Engineer: The target is molybdopterin-guanine dinucleotide biosynthesis protein A from Nitrobacteraceae.

Target sequence: MTEASREVGVVLRRRAIDNPWIDHMWSPVSILETVPATAPWTVLSQEADATLYYAGAAFIDLFSAETANYRDNLVDGSPQIWVALRRQDGGPELELTKVTADPTEGEAMFESGTDVIGTVPMPPDIAAWIAAFVDEFHVEQVFHKRKRDQANVNRRRGGDPSGERKGGA

Starting minibinder: DEGLTKEERAAKLYATFTPIQQKKYLQIHRERALQEQFREPEDALFKGFWEAKKAGTPDALKRAAELKVAIDELMAEYRRLLQ

Folding the sequences together gives this model.
């Protein structure tokens, strides 16, 4: 269940490459905090070997169950947003499918063999928004650990004094 | 196209837009520039903030609160410029 959501714009780069099988490569390059009122696939810049496109909008969704993942992203010192696009026949070459701040979800997307996946720097106001979400909801993980400690009373194994047992933390 | 600078290519592309498209083009590139300007200072403040929160001592939590104020001030400036 989504608990917070924010719409963002996605900017892609199409770069010409010298390859006999593929003449170009796509990569995400930035996230726009203000969704522009322009059509998807508008050209934003043309250089000799690269073209920037506005690829359209997507939502970044936050879930309270995943706050540890968002925190890991934020504390890394250079927080990132993962962007995924699927190749398609007809219409634009790519379809925007996912934009996420969750590194676990994001890294799993790289297992695709055919999708365009990349990371971009997290925009400043998105970072502040996610940090506030983590600060508000991270307390839930302490509650979950306490419920798990109560469940351990019913197990036949020796206790779990590992990091899973945090009396009153 | 041959021999054109990056600025000359941008100006040529810009001239093909309607006035409404020109405004949106400028807004998009202005936002991207602002993000680049504010990213490193914000990252540094947040890194200190999270380290202080993790340390959790009274002195560290006081430092985290001070860093939170600095972050809020930085973001107020960023949001003002983004408008």
């Amino acid at each position: 269940m989504t608990e917070a959501s924010r719409e963002v714009g996605v900017v892609l780069r199409r770069r010409a490459i010298d390859n006999p099988w593929i003449d170009h490569m796509w990569s995400p390059v930035s996230i726009l905090e203000t969704v522009p009122a322009t059509a998807p696939w508008t050209v934003l810049s043309q250089e000799a070997d690269a073209t920037l496109y506005y690829a359209g909008a997507a939502f970044i969704d936050l879930f309270s169950a995943e706050t540890a993942n968002y925190r890991d992203n934020l504390v890394d010192g250079s927080p990132q947003i993962w962007v995924a696009l699927r190749r398609q026949d007809g219409g634009p070459e790519l379809e925007l499918t996912k934009v996420t701040a969750d590194p676990t979800e994001g890294e799993a997307m790289f297992e695709s063999g055919t999708d365009v996946i990349g990371t971009v720097p997290m925009p400043p106001d998105i970072a502040a928004w996610i940090a506030a979400f983590v600060d508000e909801f991270h307390v839930e993980q302490v509650f979950h650990k306490r419920k798990r400690d109560q469940a351990n009373v019913n197990r036949r194994r020796g206790g779990d004094p590992s990091g899973e047992r945090k009396g009153g933390a | 196209d041959e021999g054109l600078t990056k600025e000359e290519r941008a100006a040529k592309l810009y001239a093909t837009f309607t006035p409404i498209q020109q405004k949106k083009y400028l807004q998009i590139h202005r936002e991207r520039a602002l993000q680049e300007q504010f990213r490193e200072p914000e990252d540094a403040l947040f890194k200190g903030f999270w380290e202080a929160k993790k340390a959790g001592t009274p002195d560290a939590l006081k430092r985290a609160a001070e860093l939170k104020v600095a972050i809020d001030e930085l973001m107020a400036e960023y949001r003002r410029l983004l408008q």

Analyst: All structures and binding effects here come from computation rather than measurement.

Engineer: The first trial changes the binder's E to N at position 31 and R to Q at position 39. Is that beneficial, detrimental or neutral?

Analyst: Predicted to be strongly detrimental. In binder helix 2, E31 hydrogen-bonds to the backbone of target E33 and T34, whereas the shorter N31 holds no lasting contact. Binder Q39 keeps the arginine's contact with target P121 and adds a bond to the M122 backbone. That suggests position 31 is responsible, though neither mutation is isolated.

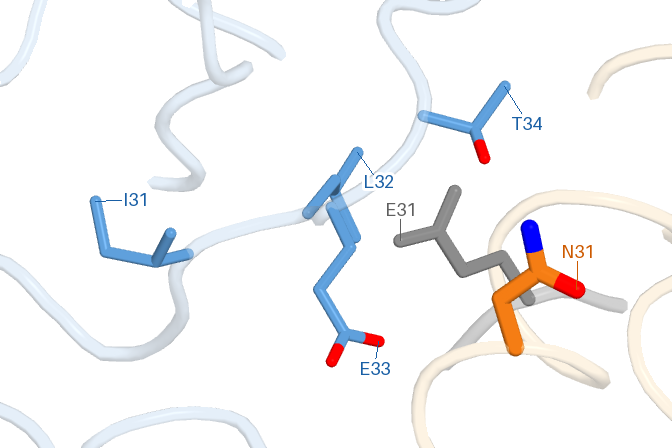
E to N at position 31 near target I31, L32, E33 and T34, with the old side chain gray, the new orange and target residues blue. These views use one predicted model apiece and draw its polar contacts as dashes; the text follows the consensus of the predictions, so the two can differ.

Engineer: Sort Y to F at position 78: stronger binder, weaker binder or no change?

Analyst: A much weaker binder, as modelled. Y78, in binder helix 3, lies against target P124 and D125 and hydrogen-bonds to E33. With phenylalanine, the binder cannot be placed reliably. Only the hydroxyl is removed, so its hydrogen bond probably matters.

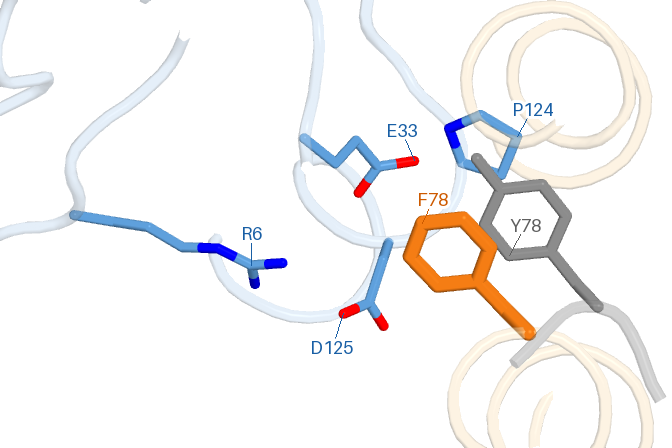
Y to F at position 78, overlaid on the parent pose near target E33, P124 and D125.

Engineer: Is binding worse than the parent sequence's after E to F at position 31 and R to T at position 32?

Analyst: Yes, it is predicted to be far worse. Binder F31 rests on target T34, but its ring cannot replace glutamate's hydrogen bonds. Binder R32 bonds to target S30, which T32 only grazes, and the binder shifts. Either loss could contribute.

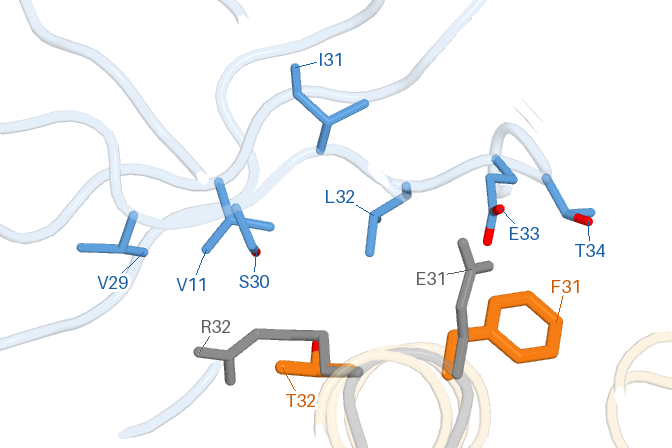
E to F at position 31 and R to T at position 32, near target S30 through T34.

Engineer: By your estimate, do L to A at position 13 and E to I at position 36 strengthen, weaken or preserve binding?

Analyst: They weaken it greatly, by this estimate, leaving no dependable pose. L13, in binder helix 1, covers target V43 and S45, while binder E36 has no stable partner. Lost hydrophobic packing is a plausible cause, but the isoleucine may also hurt.

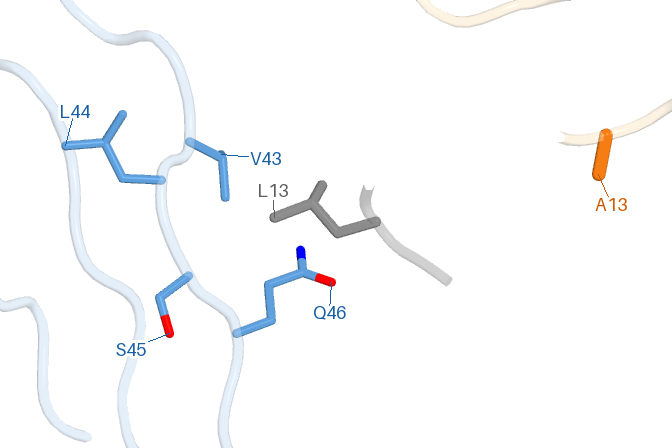
L to A at position 13, overlaid on the parent pose near target V43 through Q46.

Engineer: How would binding shift with R to A at position 32?

Analyst: It is expected to weaken sharply. Alanine loses arginine's bond to target S30 and its packing against L32. The binder moves, and its H29 lets go of the target L44 backbone. This single mutation suggests that R32 helps position the wider interface.

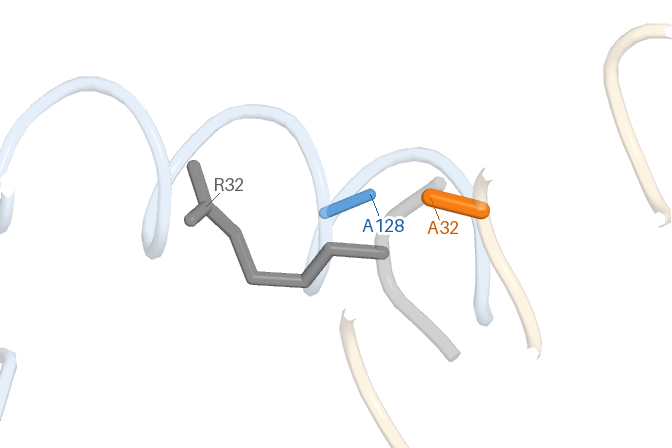
R to A at position 32 near target A128, with the parent overlaid on the variant's pose.

Engineer: Choose a label for E to L at position 42 with Y to K at position 78: beneficial, detrimental or neutral.

Analyst: Severely detrimental in the prediction, with no trustworthy placement. Both original residues touch target P124. Lysine could in principle pair with target E33, but lacks tyrosine's ring. Given the earlier sensitivity of position 78, that mutation may be enough, leaving leucine's effect unknown.

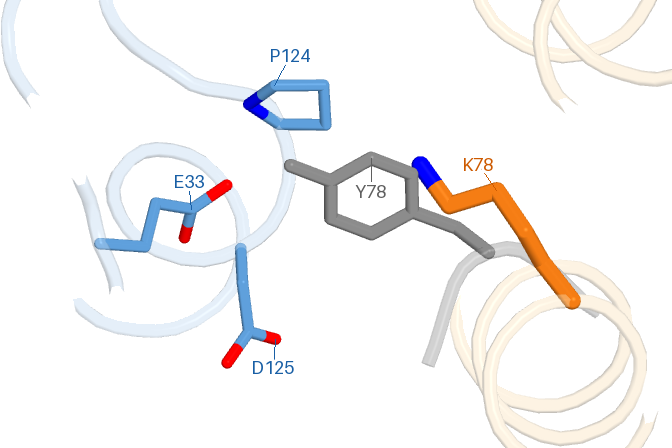
Y to K at position 78, overlaid on the parent pose near target E33, P124 and D125.

Engineer: Where do I to A at position 28 and L to M at position 82 fall: stronger, weaker or unchanged?

Analyst: Much weaker, by computation, and the bound arrangement is uncertain. Binder I28 nestles among target L32, P36 and L44, while binder L82 merely brushes target T34. Alanine is probably too small for that hydrophobic patch, although the two effects are not separated.

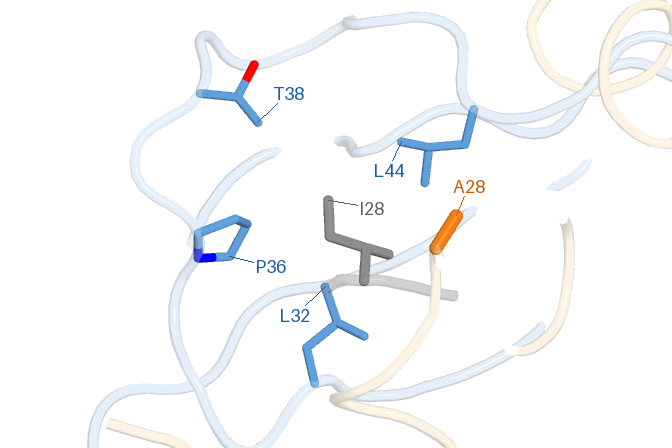
I to A at position 28, overlaid on the parent pose near target L32, P36 and L44.

Engineer: Does D to Y at position 43 make a worse binder?

Analyst: No, it is predicted to bind better, and becomes the parent sequence. In binder helix 2, D43 skims the target loop from G77 to P79. Tyrosine settles against that loop and hydrogen-bonds to the backbone of target V75 and G77. Either the added contact or the removal of a poorly partnered charge could help.

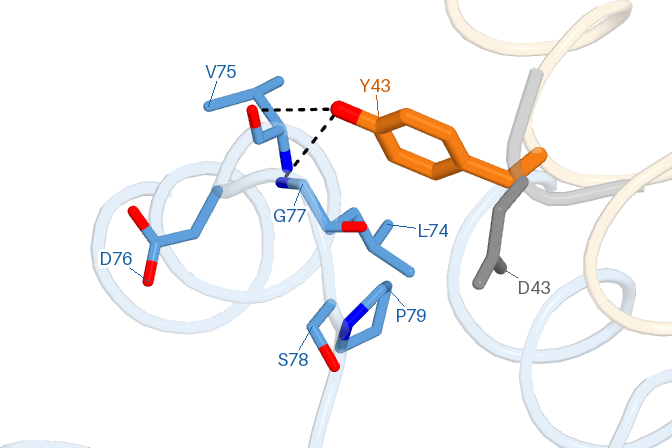
D to Y at position 43, near target L74 through P79.

Engineer: Would you estimate that I to L at position 28 with F to S at position 38 strengthens, weakens or preserves binding?

Analyst: Weakens it greatly, as modelled. The binder adopts a different pose, losing I28's hydrophobic contacts and F38's contact with target P124. Neither replacement finds a steady partner. Isoleucine's shape may matter, but losing the aromatic ring could also explain it.

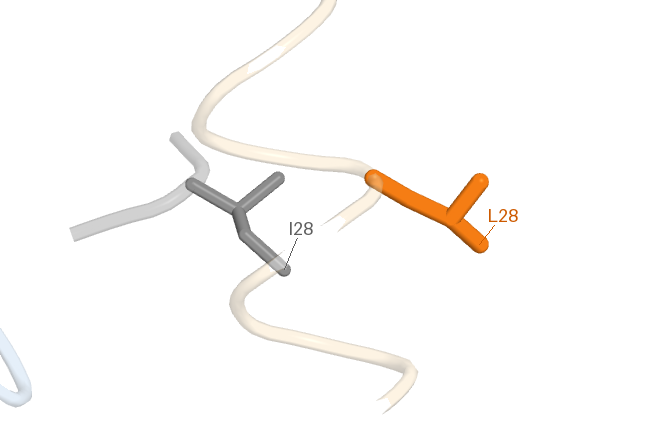
I to L at position 28, with the parent overlaid on the variant's pose.

Engineer: How would binding respond to K to A at position 24 and F to I at position 46?

Analyst: It is expected to strengthen, and both mutations carry forward. Binder position 24 touches target T38 either way. Binder F46 lies on target A128 and A131, whereas I46 meets L74, A127 and A131, perhaps fitting better between those helices. Binder E42 gains a bond to the target A128 backbone, while binder Y43 loses its backbone bonds. Neither mutation earns sole credit.

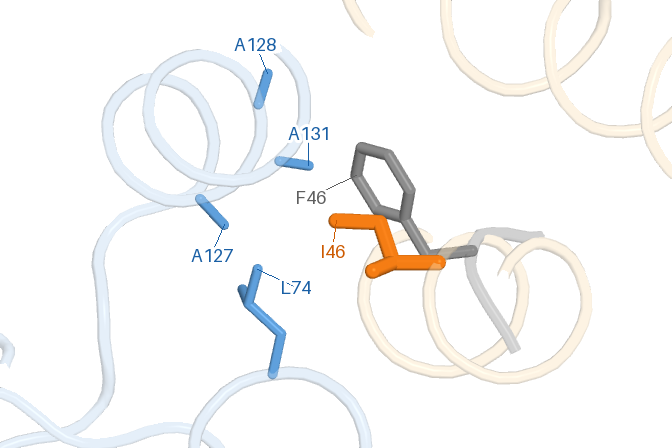
F to I at position 46, near target L74, A127, A128 and A131.

Engineer: Is A to P at position 44 beneficial, detrimental or neutral?

Analyst: Neutral in the prediction, so the parent sequence stays. Neither residue keeps contact with the target. Proline usually strains a helix, and nearby binder E42 and I46 do lose some contact, but gains elsewhere may compensate.

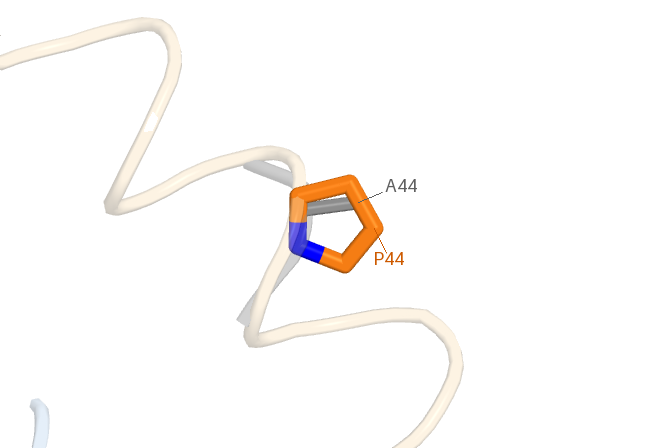
A to P at position 44 of the binder.

Engineer: Sort E to D at position 42: stronger, weaker or no change?

Analyst: No appreciable change is predicted, and E42 stays. The shorter aspartate still touches target P124 but drops the bond to the A128 backbone, suggesting that bond is dispensable.

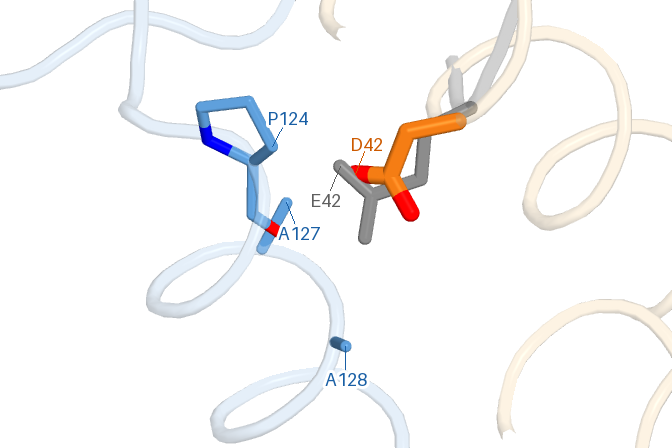
E to D at position 42, near target P124, A127 and A128.

Engineer: Is the binder worse after Y to R at position 25?

Analyst: No, modelled binding is about the same, and Y25 is retained. Both side chains lean on target L44 from helix 2, so arginine's long carbon stem can presumably stand in for the ring.

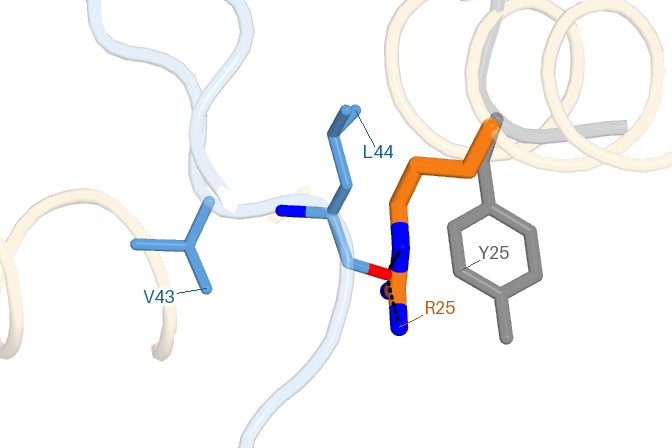
Y to R at position 25, near target V43 and L44.

Engineer: What is your estimate for F to M at position 17 with W to L at position 50: strengthened, weakened or preserved?

Analyst: Strengthened, by this prediction, giving a new parent sequence. Position 17, in a binder loop, hardly reaches target V43 either way. Binder W50 contacts target V75, V134 and D135, while L50 sits on L74 and V75. Binder K47 gains a bond to the target V75 backbone, although binder K54 nears the like-charged target R71. The smaller leucine may let helix 2 seat better, but methionine could contribute.

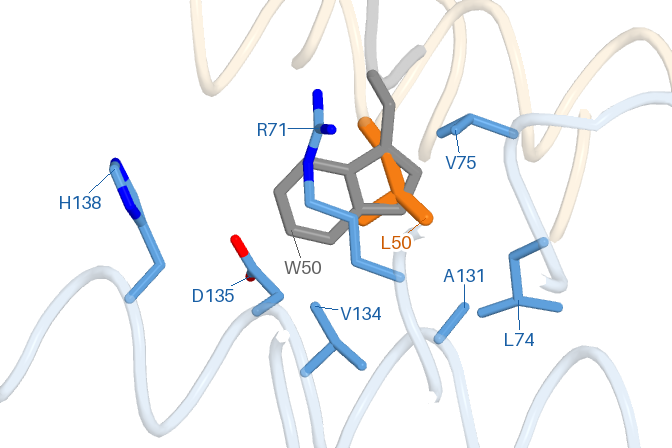
W to L at position 50, near target R71, L74, V75, V134 and D135.

Engineer: How would binding shift with R to Y at position 9 and Q to I at position 27?

Analyst: It is not expected to shift much, so neither is kept. Binder position 9 trades a salt bridge with target E47 for packing along Q46 to A48, possibly an even exchange. Binder position 27 loses only a glancing contact with target T34 to P36.

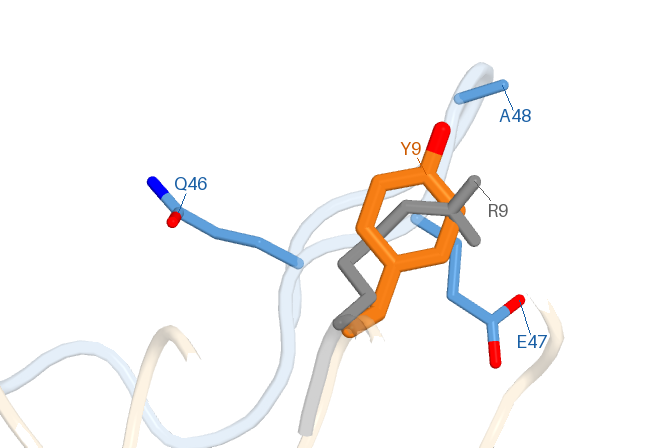
R to Y at position 9, near target Q46, E47 and A48.

Engineer: Which label fits Y to N at position 43: beneficial, detrimental or neutral?

Analyst: Neutral, as computed, so Y43 stays. In this parent sequence, tyrosine touches target S78, P79 and M122 and bonds to the M122 backbone. Asparagine keeps only P79. The earlier gain may therefore owe more to removing aspartate's charge than to adding a ring, though neighbouring residues have since changed.

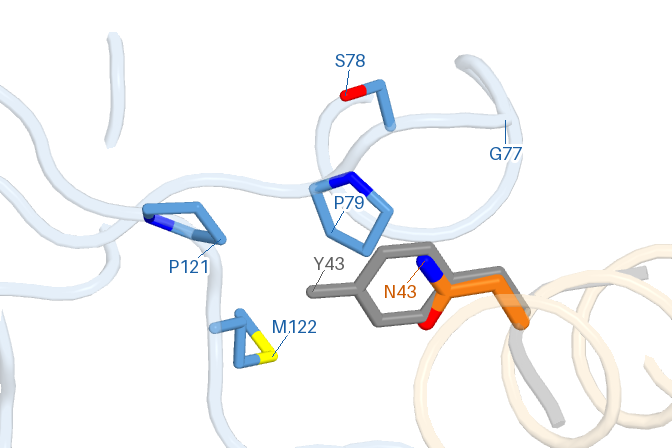
Y to N at position 43, near target S78, P79 and M122.

Engineer: Which design comes out best overall?

Analyst: The current parent sequence, with M17, A24, Y43, I46 and L50, which is predicted to bind far better than the start: DEGLTKEERAAKLYATMTPIQQKAYLQIHRERALQEQFREPEYALIKGFLEAKKAGTPDALKRAAELKVAIDELMAEYRRLLQ

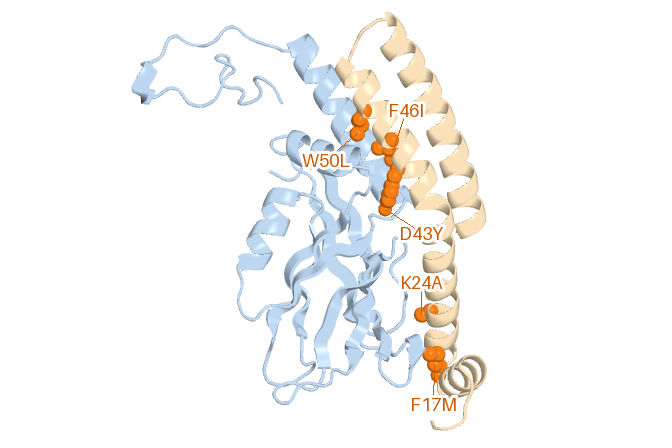
The final complex, with the target pale blue, the binder pale orange and side chains that differ from the start as orange spheres.

Engineer: What does this target want from a binder?

Analyst: The predictions most clearly favor binder R32 reaching target S30, and binder Y78 offering its hydroxyl to target E33. Paired mutations also support, less directly, binder E31 against the backbone of target E33 and T34, binder I28 on target L32, P36 and L44, and binder L13 on target V43.

Toward target L74 and V75, they favor medium-sized aliphatic side chains at binder positions 46 and 50, each seen only alongside another mutation. An uncharged residue appears preferable at binder position 43, beside target P79. Binder positions 9, 25, 27, 42 and 44 tolerate the replacements tried. For predicted binding, avoid shortening R32 or removing Y78's hydroxyl, and be wary of replacing E31 or trimming the hydrophobic side chains at positions 13, 28 and 38.